# Shaping a nanobody against a DUF7793 protein

The target is a DUF7793 domain-containing protein from Bacteroidota. Its site combines helices, strands and loops, with many hydrophobic side chains and some polar and charged ones.

Target sequence: MSIYPNFKLCKTFPYGSIYKHDTRNIAMVVYAVDATIDLEEAQQIVQEVKSIVDINKNLFGVTMTLKGSTATEKARNFFANDKFSQEITKAMALVIHQLPQRLMLKIYLKFNKPKSPIKAFKSLSSAMNWINTIEHSLIKEHDEIYS

Starting nanobody: EVQLVESGGGLVQAGDSLRLSCTASGRTLSDAAAAWFRQAPGKEREFVSVIIVSSGRTDYADSVRGRFSISADSAKNTVYLQMNSLKPEDTAVYYCAVGFGVGSGPLSFALSKYHWGQGTQVTVSS

A model of the two together, with the target as the first chain:
């Protein structure tokens, strides 16, 4: 049984864990306390996420960063340029417990609009509520086109 | 290795101005995001202002908008908070927080280590 409701643990690394939603096309990456993510680790995370999701369906992502987790500049640049994370996912929720990161991200997103919606949250439950809203709007749009 | 030193706090009267400084050592601020927070006795720490140093983009809490101005001087590796028209309600310990390497997309803000200063007391009397 996973400690995250409705998510199944798929892979554990020293620097974090990857989960899949039991019934929905949602992947979640949880970065470990005090982890440092370098380029190779970042590549492994993206590759593992690709292996557990269905790229032919609407894909949603959740990223949770625990206290003290960081990435090297190379890893951050890899994530910023990774087409899978930036273009394939329909929405990305960032669960960030620390206040400076959430507020600084809010300002960044004000001036740097991503291709797909990205939003920061204090909790997994609030992140999932937001993803539900996006998912419902996409289902409604699909029904209108194909009906 | 990264250290932040706040300075410029003090006791002033309502209507006065004060300038806070946050100087970083160990790394340049050129790729940083910096913010000021404040905490009054018995209250939670609250956001005051933020700057993305590389772009110069800023934002402010509504309670200080139009009165406070945040800026950065890369040559001095320092972030400033100019506080004008001070009110007793601005009385608090002011903290600087800085994250480095944050210009590389949204995830870089989540995976950057943030550093806090020790705080500097600002007291505004009637």
């Amino acid at each position: 049984m996973s400690i995250y409701p409705n998510f199944k643990l798929c892979k554990t690394f020293p620097y974090g864990s990857i989960y899949k939603h039991d019934t929905r096309n949602i992947a979640m990456v949880v970065y470990a306390v005090d982890a440092t993510i370098d380029l190779e680790e970042a590549q492994q995370i993206v590759q593992e996420v690709k292996s557990i999701v269905d790229i032919n369906k609407n894909l949603f992502g959740v990223t949770m960063t625990l206290k003290g987790s960081t990435a090297t500049e190379k890893a951050r640049n890899f994530f910023a340029n990774d087409k899978f994370s930036q273009e394939i996912t329909k929405a990305m929720a960032l669960v960030i417990h620390q206040l400076p990161q959430r507020l600084m991200l809010k300002i960044y997103l004000k001036f740097n609009k991503p291709k797909s919606p990205i939003k920061a949250f204090k909790s997994l439950s609030s992140a999932m509520n937001w993803i539900n809203t996006i998912e419902h709007s996409l289902i409604k749009e699909h029904d209108e086109i194909y009906s | 290795e990264v250290q932040l030193v706040e300075s410029g706090g003090g006791l002033v009267q309502a209507g006065d101005s004060l300038r806070l400084s946050c100087t970083a050592s160990g790394r340049t601020l050129s790729d940083a995001a910096a913010a000021w927070f404040r905490q009054a006795p018995g209250k939670e720490r609250e956001f005051v202002s933020v700057i993305i140093v590389s772009s110069g983009r800023t934002d402010y809490a509504d309670s200080v908008r139009g009165r406070f101005s945040i800026s950065a001087d890369s040559a001095k590796n320092t972030v400033y908070l100019q506080m004008n028209s001070l009110k007793p309600e601005d009385t608090a310990v002011y903290y600087c927080a800085v994250g480095f390497g944050v210009g590389s997309g949204p995830l870089s803000f989540a995976l950057s280590k943030y550093h806090w200063g020790q705080g500097t007391q600002v007291t505004v009397s009637s």

Numbering runs sequentially along each chain and follows no antibody scheme. All structures and outcomes here come from computation, with nothing measured in an assay. Each round mutates the parent, the best design so far, and mutations carry forward only when the variant improves on it.

## CDR3 and its neighbors on the hydrophobic face

Round 1 is P106->I: think of it as a predicted downgrade to binding. In CDR3, the proline rests against target Y108, L109 and I118. Isoleucine keeps all three and adds target L105, so these contacts do not explain the loss. Proline's ring may help shape the loop.

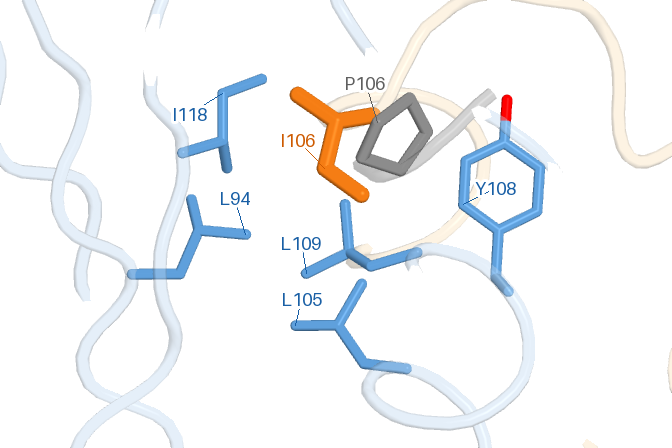
P106->I beside target L105, Y108, L109 and I118, with the old side chain gray, the new one orange and target residues blue. Throughout, dashed lines are the polar contacts of just the one model drawn; some don't hold up in repeat predictions, and the text doesn't count them.

In round 2, what I52->M and A110->T do together is reduce predicted binding. In CDR2, methionine turns a glancing contact into packing against target I107 and Y108. In CDR3, threonine reaches target L94 as well as I96. Placing a hydroxyl among these hydrocarbons may be costly, but neither mutation is tested alone.

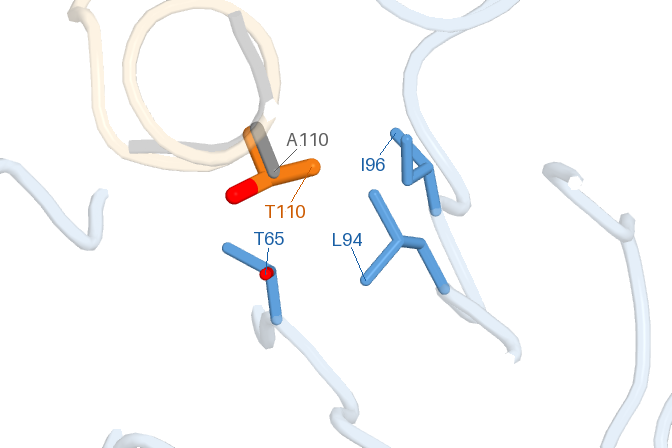
A110->T with target T65, L94 and I96.

Round 3, combining A34->V, D59->M, P106->M and S108->W, weakens modelled binding to the target. Tryptophan adds contact with target M104, and valine finds no steady partner. Binder position 59 gives up its salt bridge to target K110, while 106 lets go of target Y108 and L109. Either loss could contribute.

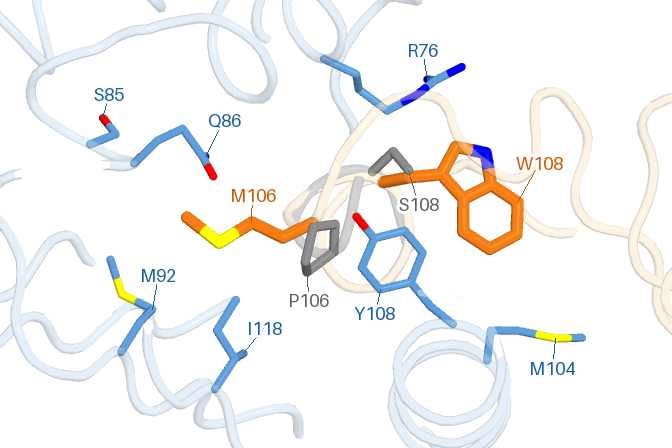
P106->M and S108->W with target R76, M104, Y108 and I118.

In round 4 the change is L107->D, and the computed verdict is destabilizing for binding. Leucine lies against target T63 and F79, whereas aspartate keeps only F79. A carboxylate is expensive to strip of water, and this largely nonpolar spot probably offers little in return.

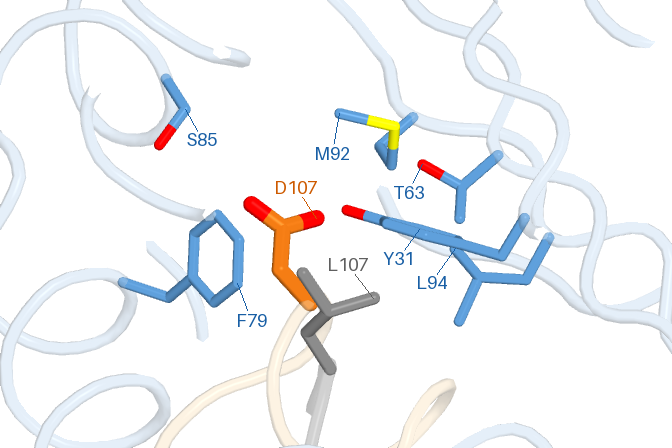
L107->D among target T63, F79, M92 and L94.

Round 5 brings G101->A, L107->F, S108->D and F109->I, a set to regard as a predicted downgrade. Phenylalanine extends to target M92 and L94, and positions 108 and 109 keep their partners. However, binder residue 101 loses its backbone hydrogen bond to target R76. Such losses may outweigh the extra packing.

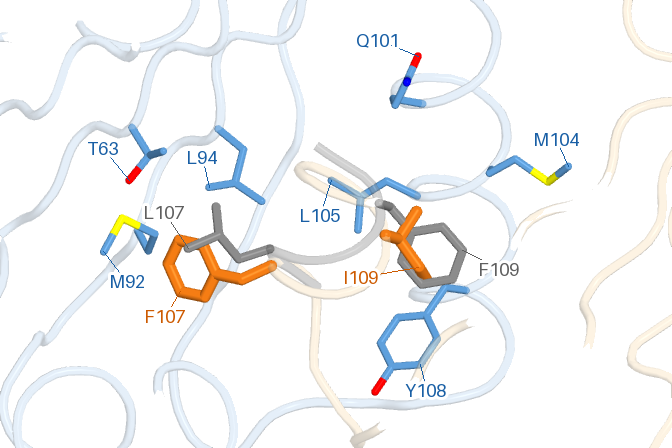
L107->F and F109->I with target T63, M92, L94, M104, L105 and Y108.

## The target helix around M104

What F109->L and Y114->L do in round 6, basically, is leave predicted binding about as it was, so the parent stays. Binder L109 still meets target M104, L105 and Y108, and binder L114 still meets target P100, Q101 and M104. Aliphatic side chains seem able to replace this pair of rings.

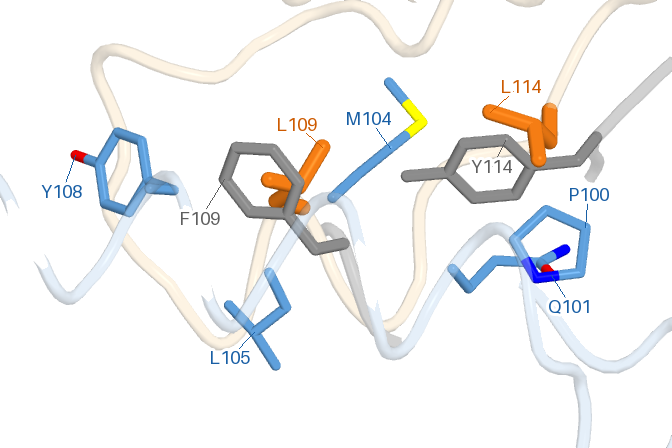
F109->L and Y114->L along target P100, Q101, M104, L105 and Y108.

In round 7, A33->M strengthens predicted binding to the target. This CDR1 alanine touches only target M104, while the long, flexible methionine spans M104, I107 and Y108. Covering more of this hydrophobic helix face is the likely benefit. The variant becomes the parent, with several contacts rearranged elsewhere.

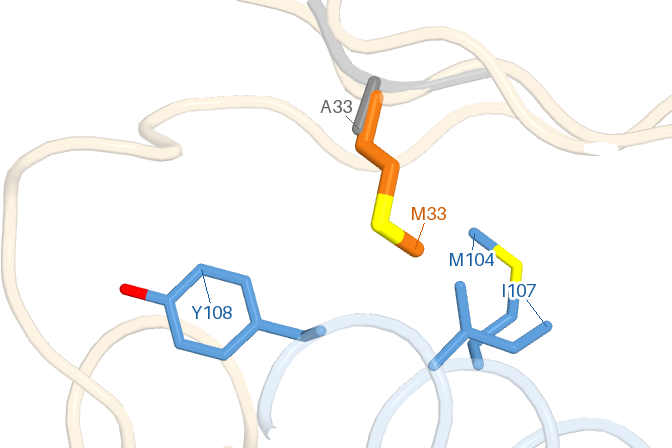
A33->M with target M104, I107 and Y108, the old binder overlaid on the new pose.

## The middle of CDR3

Round 8 tries M33->I, G105->S, P106->I and Y114->F. Think of these as a large downgrade to modelled binding. Serine gains a hydrogen bond to target Q86, and phenylalanine keeps the tyrosine's partners, but binder I33 reaches neither target I107 nor Y108. That retreat and the proline replacement, unfavorable alone in round 1, are both plausible causes.

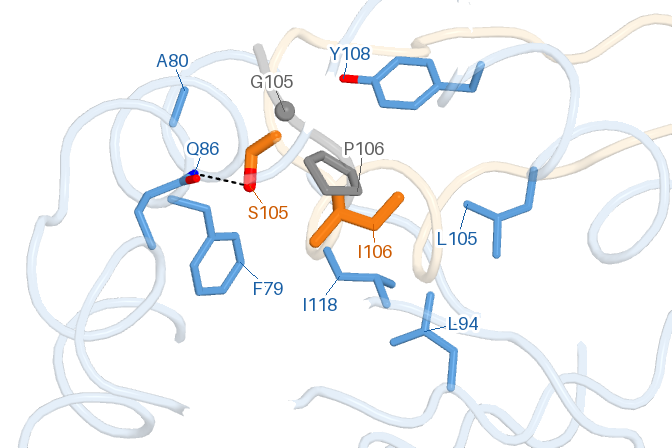
P106->I and G105->S with target F79, A80, Q86, Y108 and I118.

What D59->E, G105->D, P106->F and S108->K do in round 9 is sharply reduce predicted binding. Glutamate stays against target F111, while aspartate and lysine gain hydrogen bonds to target Q86 and N77, respectively. Phenylalanine trades target Y108 and L109 for M92 and L94. The binder's glycine-proline pair is again replaced, suggesting that it supports a turn other residues adopt poorly.

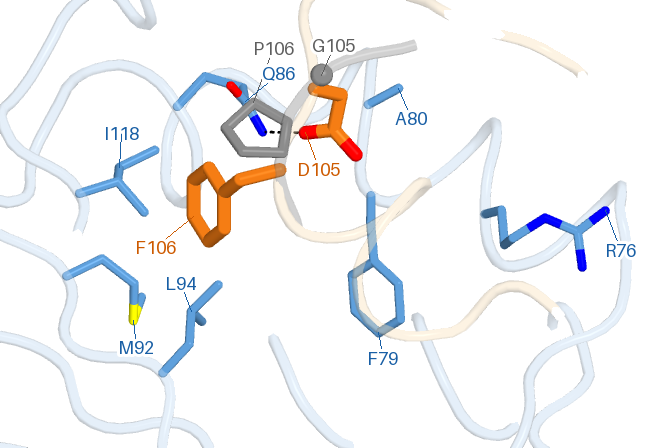
P106->F and G105->D with target A80, Q86, M92, L94 and I118.

## The flanks of CDR3, and CDR2

Round 10, with D59->N, L111->F, S112->G and Y114->G, is predicted to weaken binding. Phenylalanine touches more target residues than leucine, yet loses the backbone-to-backbone hydrogen bond with target A71. Glycine at 112 bonds to the backbone of target S69, but the two glycines surrender packing against target R76, Q101 and M104. Asparagine only grazes target F111. The cost may be spread over several positions.

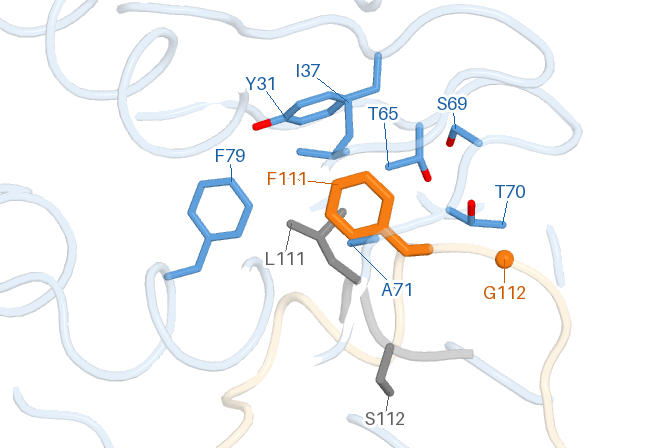
L111->F and S112->G with target Y31, S69, A71 and F79.

For round 11 the changes are V50->L and G101->Q, and the predicted verdict is destabilizing. In CDR2, leucine exchanges target F111 for M104, while the CDR3 glutamine merely brushes target R76. Binder M33 also loses target I107 and Y108, so the larger leucine may disturb its fit on the same helix.

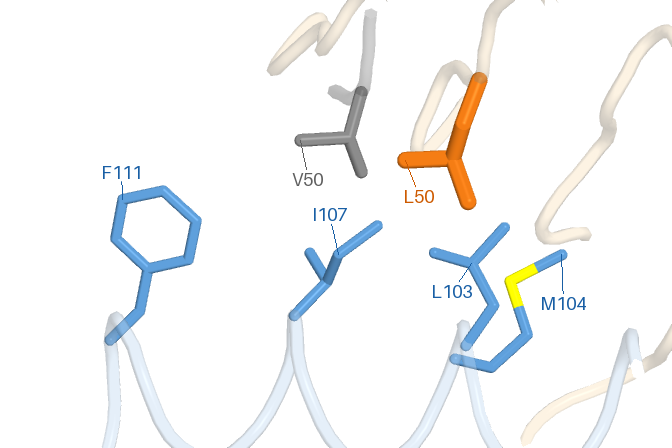
V50->L facing target L103, M104, I107 and F111.

Round 12 pairs S108->T with A110->S, best read as a computed downgrade to binding. Threonine adds target F79 and A80 to its contact with R76, but binder L107 loses its hold on F79. Serine brings a hydroxyl beside hydrophobic target L105. Either crowding or buried polarity might be responsible.

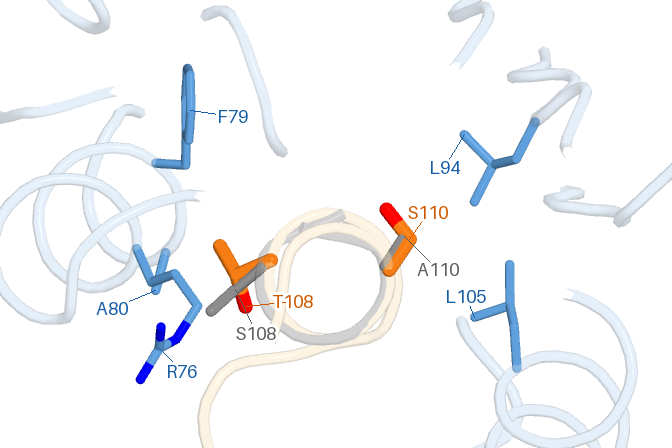
S108->T and A110->S with target R76, F79, A80 and L105.

What F100->Y, F109->L, L111->V and S112->A do in round 13 is greatly reduce expected binding. Leucine and valine retain the old partners, tyrosine makes no lasting contact, and alanine swaps packing against target R76 for a backbone hydrogen bond to Q101. Elsewhere, binder V102 and G105 both lose backbone hydrogen bonds to target Y108, hinting that the loop sits less well.

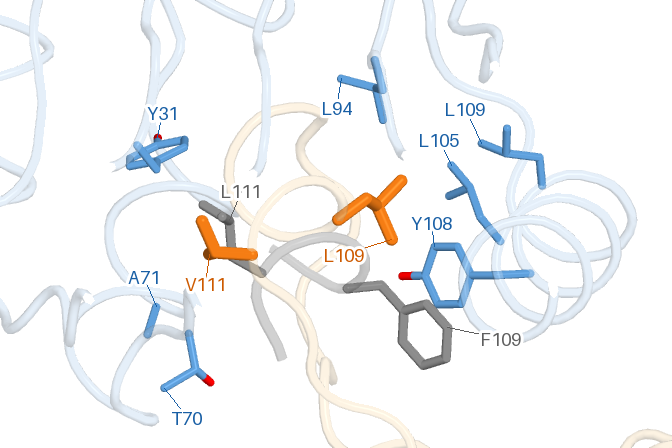
L111->V and F109->L with target Y31, A71, L105 and Y108.

## The target helix from E73 to A80 and nearby strands

In round 14, S104->K with S108->A strengthens predicted binding. Serine at 104 hardly engages the target, whereas lysine forms a salt bridge with target E73, hydrogen-bonds to N77 and lies against A80, despite the like charge of nearby R76. Alanine keeps the contact with target R76. The lysine's reach is an attractive explanation, but the two effects cannot be separated. Both mutations enter the parent.

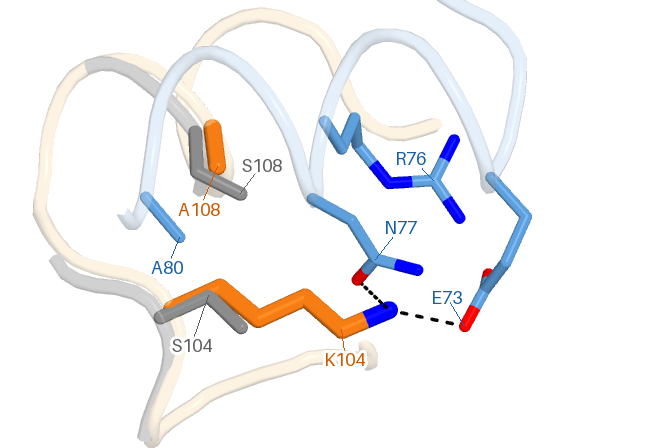
S104->K and S108->A with target E73, R76, N77 and A80.

In round 15 the changes are L107->W, A110->G, S112->L and Y114->L, and the computed verdict is stabilizing for binding. Where binder L107 touches only target F79, tryptophan also meets V29, V49, G61, T63 and M92. It hydrogen-bonds to target S85 and, through its backbone, to Y31. A broad ring with one polar NH plausibly suits this mostly hydrophobic pocket.

Binder G110 gains a backbone hydrogen bond to target T65, binder L112 moves onto target Q101 and L105, and binder L114 adds target P100. The pose also shifts, and the gain belongs to the four mutations together. All are kept.

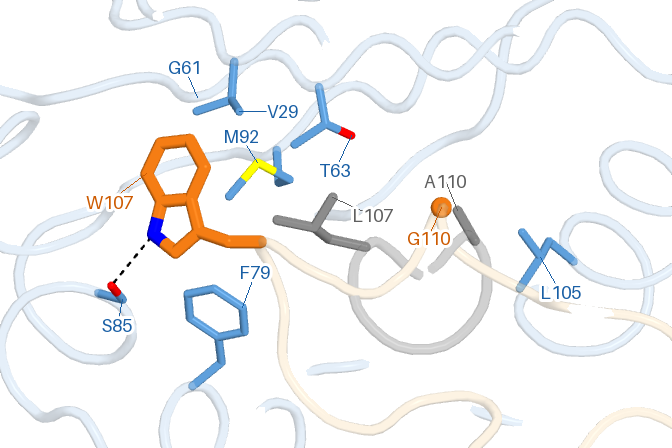
L107->W and A110->G with target V29, T63, F79, S85, M92 and L105, the old binder overlaid on the new pose.

## The whole interface

The best design is the round 15 variant, carrying A33->M, S104->K, L107->W, S108->A, A110->G, S112->L and Y114->L. It is predicted to bind far better than the start, with a confidently modelled interface.

Final sequence: EVQLVESGGGLVQAGDSLRLSCTASGRTLSDAMAAWFRQAPGKEREFVSVIIVSSGRTDYADSVRGRFSISADSAKNTVYLQMNSLKPEDTAVYYCAVGFGVGKGPWAFGLLKLHWGQGTQVTVSS

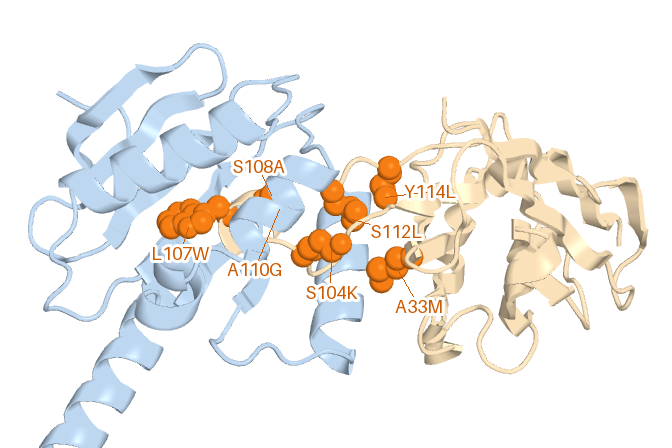
The final complex, with the target pale blue, the binder pale orange and side chains that differ from the start as orange spheres.

The predictions favor hydrophobic cover along the target helix from P100 to F111: methionine at binder position 33, supported by V50, I52 and framework aromatics, with nonpolar bulk at 109, 112 and 114. In combination, they favor tryptophan at binder 107 for the pocket by target F79, small residues at 108 and 110, and leucine retained at 111. Lysine at binder 104 fits beside target N77, although in the final model binder R27 supplies the salt bridge to target E73.

The predictions disfavor aspartate at binder 107 and replacement of binder P106, especially together with G105. Less certainly, they argue against a hydroxyl at 110 or stripping away the side chain at 114. Extra contacts alone are a poor guide, particularly when CDR3 loses backbone hydrogen bonds along the way.